# Mutating a minibinder against a bacterial CsbD-like protein

The target was a bacterial CsbD-like domain-containing protein, and the sequence used may represent a single domain of it.

Target sequence: MNWDIVEGNWKQFRGKVKAQWGKLTDDHLDVIAGKRIELTGKIQEAYGVTKDEAEKQVKRFEDLN

Starting binder, 80 residues: MSEAKRRFVEDLVEDTDETARELAEERVRKRGGMSLRRVELLARIIFAELLIIISEIAGDKEMKEFFERNLAEVERALAQ

The two are predicted to dock like this:
């Protein structure tokens, strides 16, 4: 496992969250507080992360090992 | 979990905690509405979910379980 790749992906996502933080409404935050069921999908949608992009990151990680 | 791996995941959580506090302070200062503590905890939930997703993609069950426990702790704090 390459911890540098995990840390790099985290820093990229952290930057995206910080850039979009002001666009999150109180309703978005209340959804997080009240119901977790679609949290992953809402985070990915709000911060521009898709399943396809996430899968590409895994493949790149495997190729670098 | 090895000592080095534990330090790594602990450093990520510490980074998320610091970032969540910064974002919460900024939001409460500019908007109000929610308490600082509540906004901070909600931001920590977002980051914990992201770390779980990243760990799952990396195929690392130990990291995933560590971040899942962290998420559960934040959720309990929010419910209080």
């Amino acid at each position: 496992m390459n911890w540098d790749i995990v840390e790099g992906n985290w820093k990229q996502f952290r930057g995206k969250v910080k850039a979009q933080w002001g666009k999150l409404t109180d309703d978005h935050l209340d959804v997080i507080a009240g119901k977790r069921i679609e949290l992953t999908g809402k985070i990915q949608e709000a911060y521009g992360v898709t399943k396809d992009e996430a899968e590409k990151q895994v493949k790149r990680f495997e190729d670098l090992n | 979990m090895s000592e080095a791996k534990r330090r790594f995941v602990e450093d990520l959580v510490e980074d998320t905690d610091e970032t969540a506090r910064e974002l919460a302070e900024e939001r409460v200062r500019k908007r109000g509405g929610m308490s600082l503590r509540r906004v901070e905890l909600l931001a920590r939930i977002i980051f914990a979910e992201l770390l779980i997703i990243i760990s799952e993609i990396a195929g690392d069950k130990e990291m995933k379980e560590f971040f899942e426990r962290n998420l559960a702790e934040v959720e309990r704090a929010l419910a209080q």

The site was mostly helical. It included the target's tryptophans W3, W10 and W21, a nonpolar patch around L29, I32 and A33, and the charged residues R14, D26, D30 and R36.

Each mutant was compared with its parent, the best design up to that point. All structures and outcomes were predicted by a model, and none was tested experimentally.

## K5L + R31Q

In the binder's first helix, K5 lay against target W3, and R31 hydrogen-bonded to the target backbone at G22 and L24. The binder with K5L + R31Q was predicted to be a weaker hit than the parent and was set aside. It could not be placed reliably on the target, and neither mutation could be singled out as the cause.

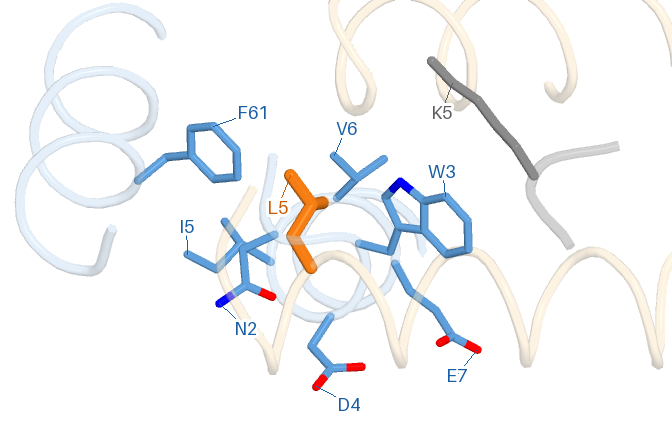
K5L overlaid on the parent's pose, with the old side chain gray, the new one orange and target residues, including W3 and E7, blue. These views use one predicted model apiece and draw its polar contacts as dashes; the discussion ignores those that don't recur across predictions.

## L51Q

L51, in the binder's second helix, rested on target W10. In the L51Q mutant, predicted recognition of the target was about equal to that of the parent, which was retained. Glutamine still touched W10, although binder D15 lost its hydrogen bond to that residue. The glutamine's methylene groups may have stood in for leucine against the ring.

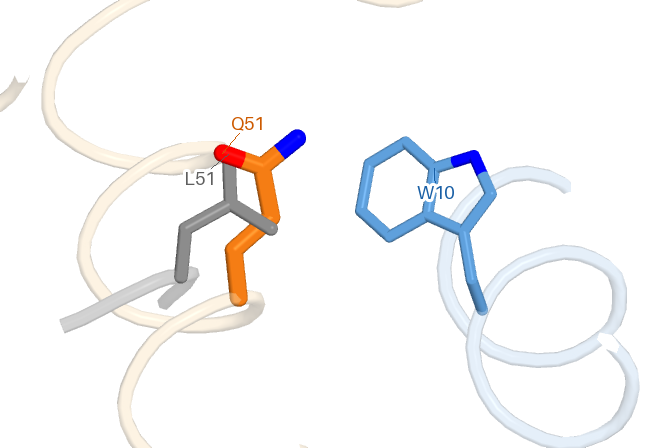
L51Q beside target W10.

## S2N + T16A

Binder S2, in the N-terminal loop, grazed target W3, while T16 in the first helix met target W10. With S2N + T16A, the modelled binder appeared to bind much more tightly, and it became the parent.

Binder N2 made no lasting contact, and A16 still met W10. A small, helix-favoring alanine may have suited this spot better than a polar, branched threonine, but neither mutation was tested alone.

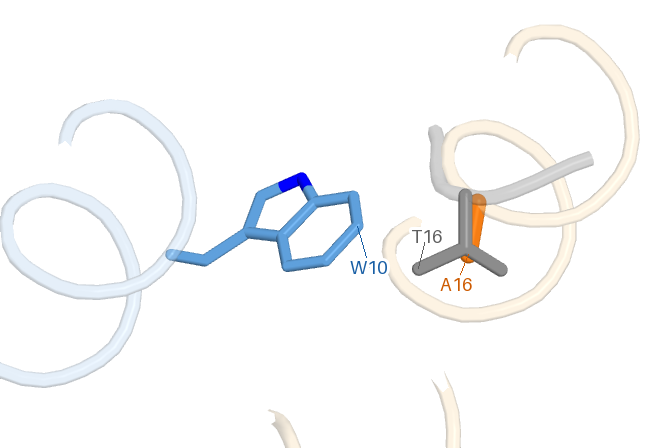
T16A beside target W10.

## A4S + E56V

A4 in the binder's first helix touched target W3, whereas E56 in the second had no consistent partner. A4S + E56V was predicted to leave the binder binding about as tightly, so the parent stayed. S4 kept the W3 contact and V56 reached target V58, while binder E49 lost target L39. These small changes may have offset each other.

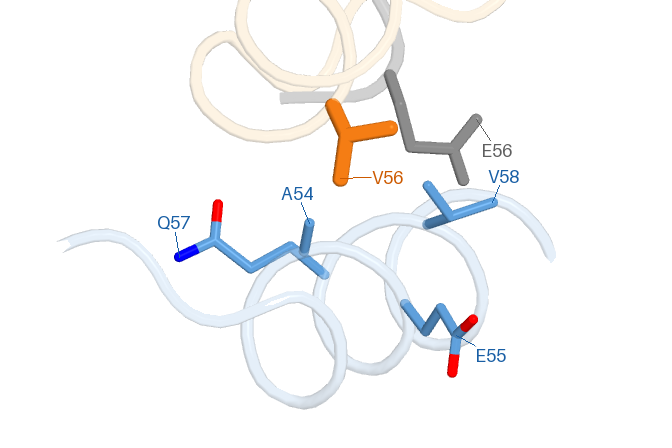
E56V with target A54, E55, Q57 and V58.

## D15Y + I57Y

D15 in the binder's first helix hydrogen-bonded to target W10 and formed a salt bridge with R14. I57 in the second helix only brushed target A54. Binding was computed for D15Y + I57Y, which hurt it severely, and the pair was dropped.

No dependable pose emerged. Losing aspartate's polar contacts was a plausible cause, though either bulky tyrosine could also have crowded the interface.

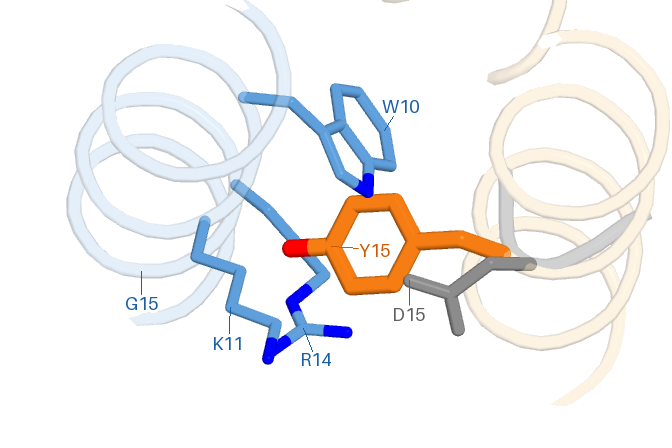
D15Y overlaid on the parent's pose, with target W10, K11, R14 and G15.

## I53E

I53, in the binder's second helix, made glancing contact with target Q44 and A54. With I53E, the binder was expected to rank alongside the parent, which was kept.

Glutamate gained a hydrogen bond to target Y47 and a salt bridge to K51, but binder E49 lost target R36 and L39. One set of contacts seemed to have been traded for another.

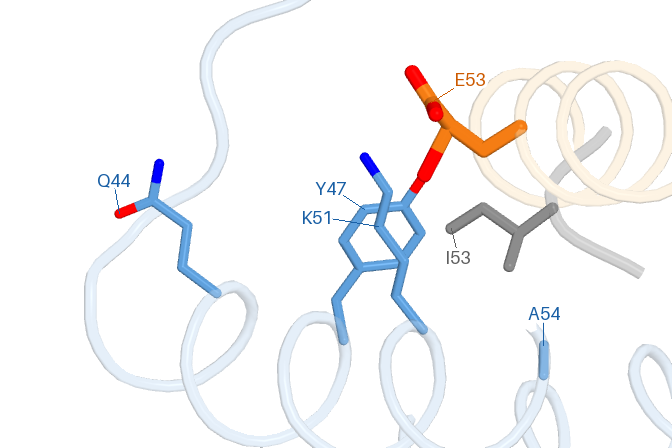
I53E with target Q44, Y47, K51 and A54.

## V39F

V39 in the binder's second helix sat against target W21. The V39F binder was predicted to be a far weaker hit and was discarded. Phenylalanine met target L29 instead of W21, while binder M34 lost L29 and binder E49 lost target L39. The ring was probably too large for valine's place and disturbed the neighboring packing.

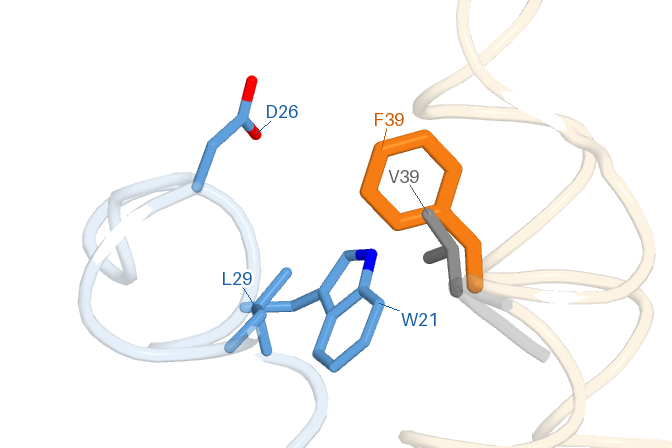
V39F with target W21, D26 and L29.

## D15F + A43W

Binder D15 made polar contacts with target W10 and R14, and A43 in the second helix lay against target W21. In the D15F + A43W mutant, predicted recognition was far poorer, and the parent stood.

The model gave no trustworthy pose. Phenylalanine could not reproduce aspartate's bonds, and tryptophan may not have fitted in alanine's space, so either could have been responsible.

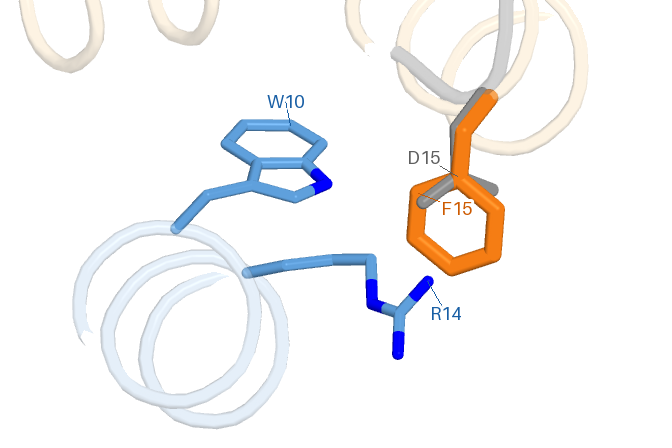
D15F overlaid on the parent's pose, with target W10 and R14.

## N2H + L50G

The binder's loop residue N2 had no stable contact, while L50 in the second helix touched target I43. With N2H + L50G, the binder appeared in the model to bind more tightly and became the new parent.

H2 remained unengaged, G50 just grazed target F13, and binder F47 gained contact with F13. Removing the leucine may have let these aromatic rings meet, although its effect was not separated from that of N2H.

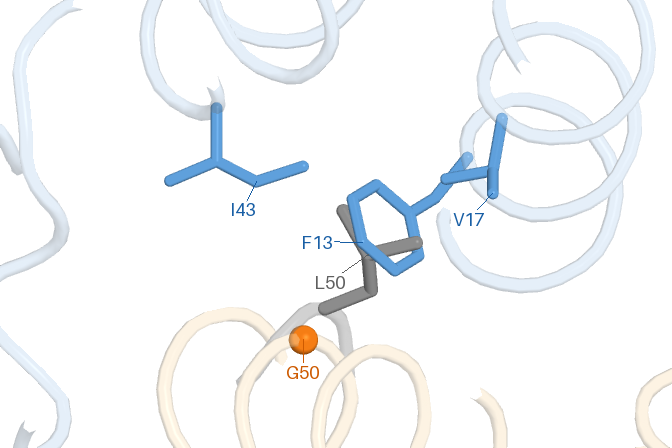
L50G with target F13, V17 and I43.

## L42I

L42 in the binder's second helix contacted target L29 and A33. By prediction, L42I left the binder binding more tightly, and it was carried forward.

Isoleucine kept both contacts and added target I32, though binder I57 lost target V58. Since the two side chains are isomers, the gain probably came from shape, with branching nearer the backbone fitting this nonpolar patch better.

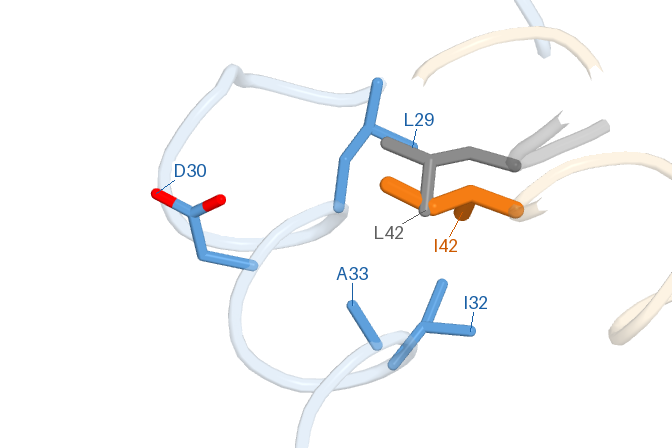
L42I with target L29, D30, I32 and A33.

## T19E

T19 in the binder's first helix lay against target R14 and K18. Computed binding was neither helped nor hurt by T19E, and the parent remained. Glutamate touched only R14, and binder D15 lost its packing against that arginine. No new salt bridge formed despite the nearby positive charges, which may explain the lack of benefit.

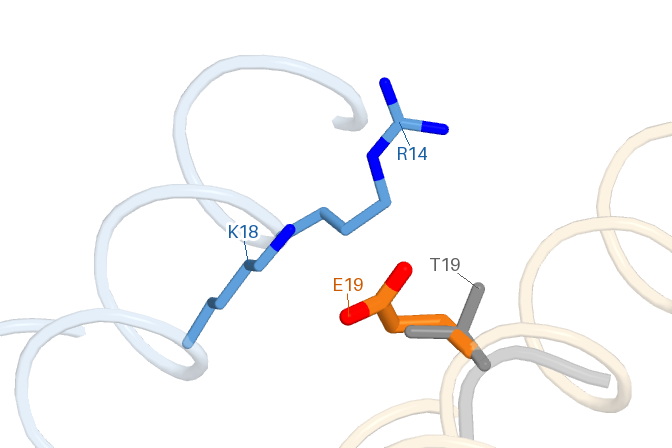
T19E with target R14 and K18.

## I42R + E75D

Binder I42 covered target L29, I32 and A33, while E75 in the third helix scarcely reached target R36. With I42R + E75D, the binder was predicted to rank far below the parent and was rejected.

D75 formed a salt bridge with R36. R42 kept L29 and paired with target D30, but gave up I32 and A33, and binder R38 lost its own bridge to D30. Placing a charge on the nonpolar patch may have outweighed the new bridges, though E75D could have contributed.

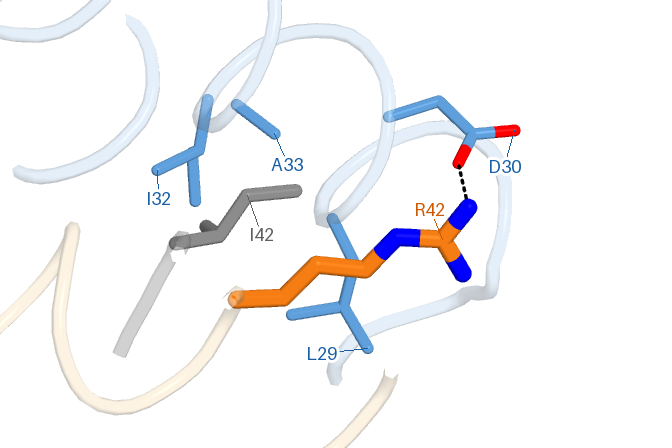
I42R with target L29, D30, I32 and A33.

## R27L + F47I

R27 in the binder's first helix hydrogen-bonded to the target's L24 backbone, paired with D26 and touched L29. F47 in the second helix contacted target W10, F13 and V17. In the R27L + F47I mutant, modelled recognition was much poorer, so the parent was kept.

L27 touched only target W21, I47 retained only W10, and binder M34 lost D26 and L29. Both replacements were smaller, and lost reach at either position could explain the result.

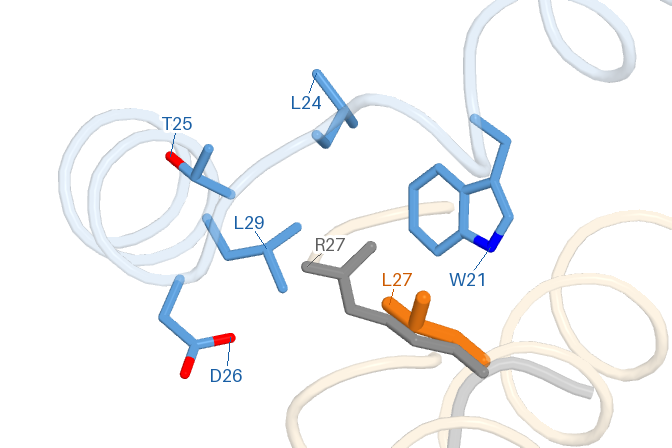
R27L with target W21, L24, T25, D26 and L29.

## I42M

In the parent, binder I42 still spanned target L29, I32 and A33. With I42M, the modelled binder appeared to bind less tightly, and isoleucine stayed. Methionine held L29 and A33 but missed I32, like the leucine replaced earlier. This suggested that shape mattered here as well as hydrophobicity.

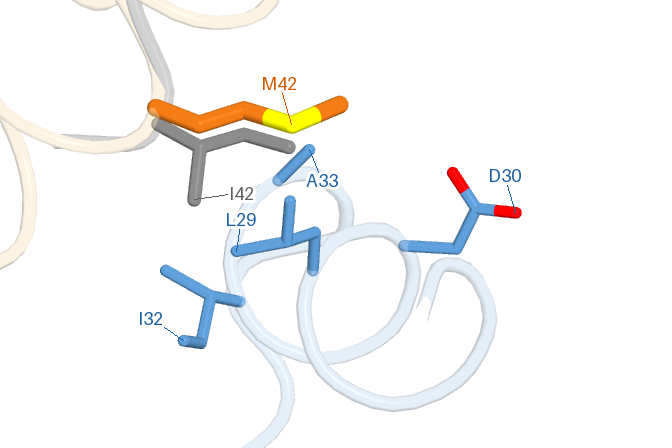
I42M with target L29, D30, I32 and A33.

## E56A

E56 in the binder's second helix had no persistent target contact. E56A was expected to leave binding about as tight and was not adopted. Alanine found no partner either. Together with the earlier valine mutant, this suggested a tolerant position at the interface's edge.

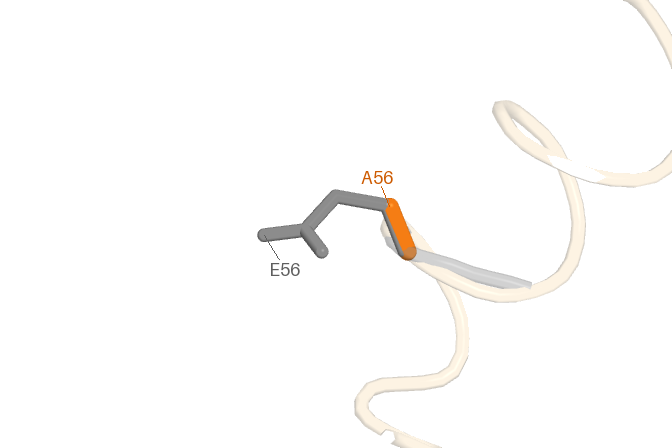
E56A with the parent overlaid on the mutant's pose and no target residue near enough to draw.

## R27W

Binder R27 engaged the target's L24 backbone, D26 and L29. Binding was modelled for R27W, which neither helped nor hurt, so arginine remained.

Tryptophan spread over target W21, L24, T25, D26 and L29, and binder R31 gained a hydrogen bond to the target's G22 backbone. Broad packing apparently compensated for arginine's polar bonds.

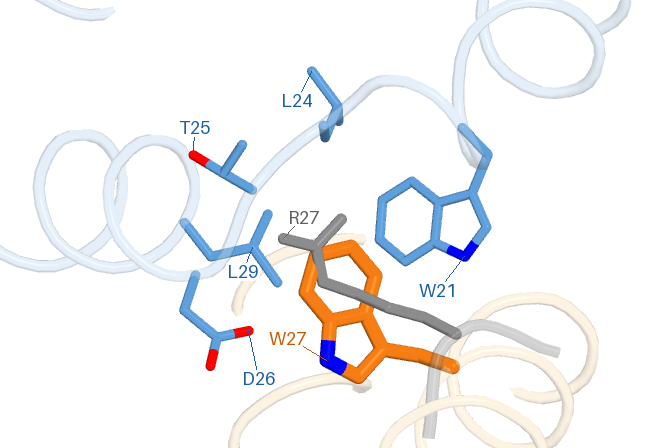
R27W with target W21, L24, T25, D26 and L29.

## R27A + D60L

Binder R27 reached target L24, D26 and L29, while D60, in a binder loop, skimmed target W3. With R27A + D60L, the binder's predicted rank fell far below the parent's, and the pair was dropped.

A27 touched target W21 and T25, and L60 met target N2. Binder K30 gained polar contacts, but binder M34, R38 and I42 lost target D26, D30 and I32, respectively. A short residue at 27 may have let this region shift, although D60L could not be ruled out.

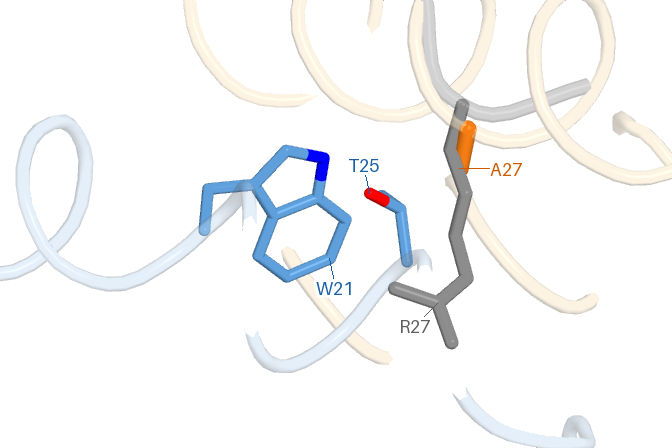
R27A with the parent overlaid on the mutant's pose, beside target W21 and T25.

## L23I + M34L

L23 in the binder's first helix touched target K18 and W21, with a backbone hydrogen bond to W21. M34, in the following loop, lay on target D26 and L29. The binder with L23I + M34L was predicted to be a weaker hit and was not kept.

Both replacements retained their packing partners. The hydrogen bond at 23 disappeared, but binder R27 and R31 gained others to the target backbone, so the contacts did not clearly explain the decline.

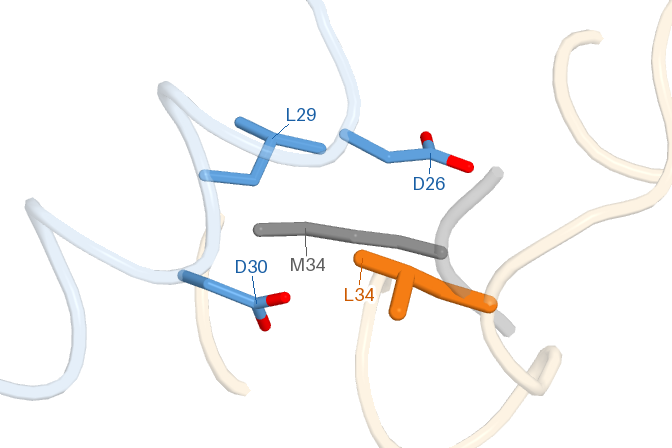
M34L with target D26, L29 and D30.

## The final design

The best design was the L42I mutant, which differed from the start by S2H + T16A + L42I + L50G. It was predicted to rank far above the starting binder, with a confidently modelled interface.

Final sequence: MHEAKRRFVEDLVEDADETARELAEERVRKRGGMSLRRVELIARIIFAEGLIIISEIAGDKEMKEFFERNLAEVERALAQ

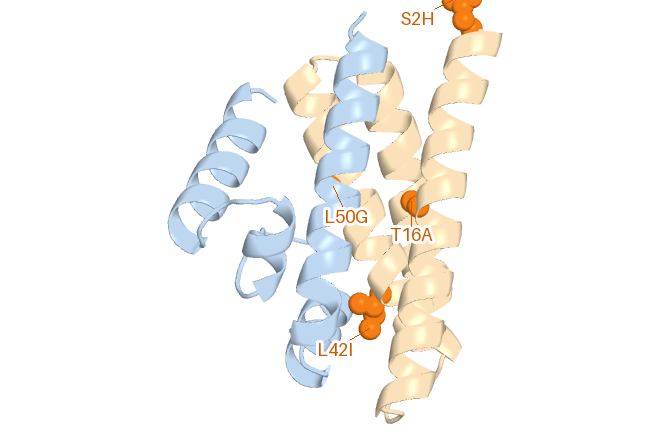
The final complex, with the target pale blue, the binder pale orange and the side chains that differ from the start as orange spheres.

## What this target wants from a binder

The predictions favored nonpolar packing around the target's tryptophans. Binder A4, K5, F8 and M63 met W3; binder L12, A16, F47, L51 and I54 surrounded W10; and binder L23, V39 and A43 lay against W21. Binder D15, R27 and R38 added salt bridges to target R14, D26 and D30, respectively.

Single mutations gave the clearest preferences. Binder position 42 favored isoleucine, which reached target I32, over leucine or methionine, and position 39 strongly favored valine over phenylalanine. Position 27 accepted either arginine or tryptophan, while 51, 53, 56 and 19 tolerated the changes tried.

Paired mutations gave less certain guidance. They favored small residues at binder positions 16 and 50, and keeping aspartate at 15, alanine at 43 and phenylalanine at 47. Overall, the predictions argued against adding bulk at 39 or 43, shortening residue 27, or trading nonpolar packing at 42 for a salt bridge.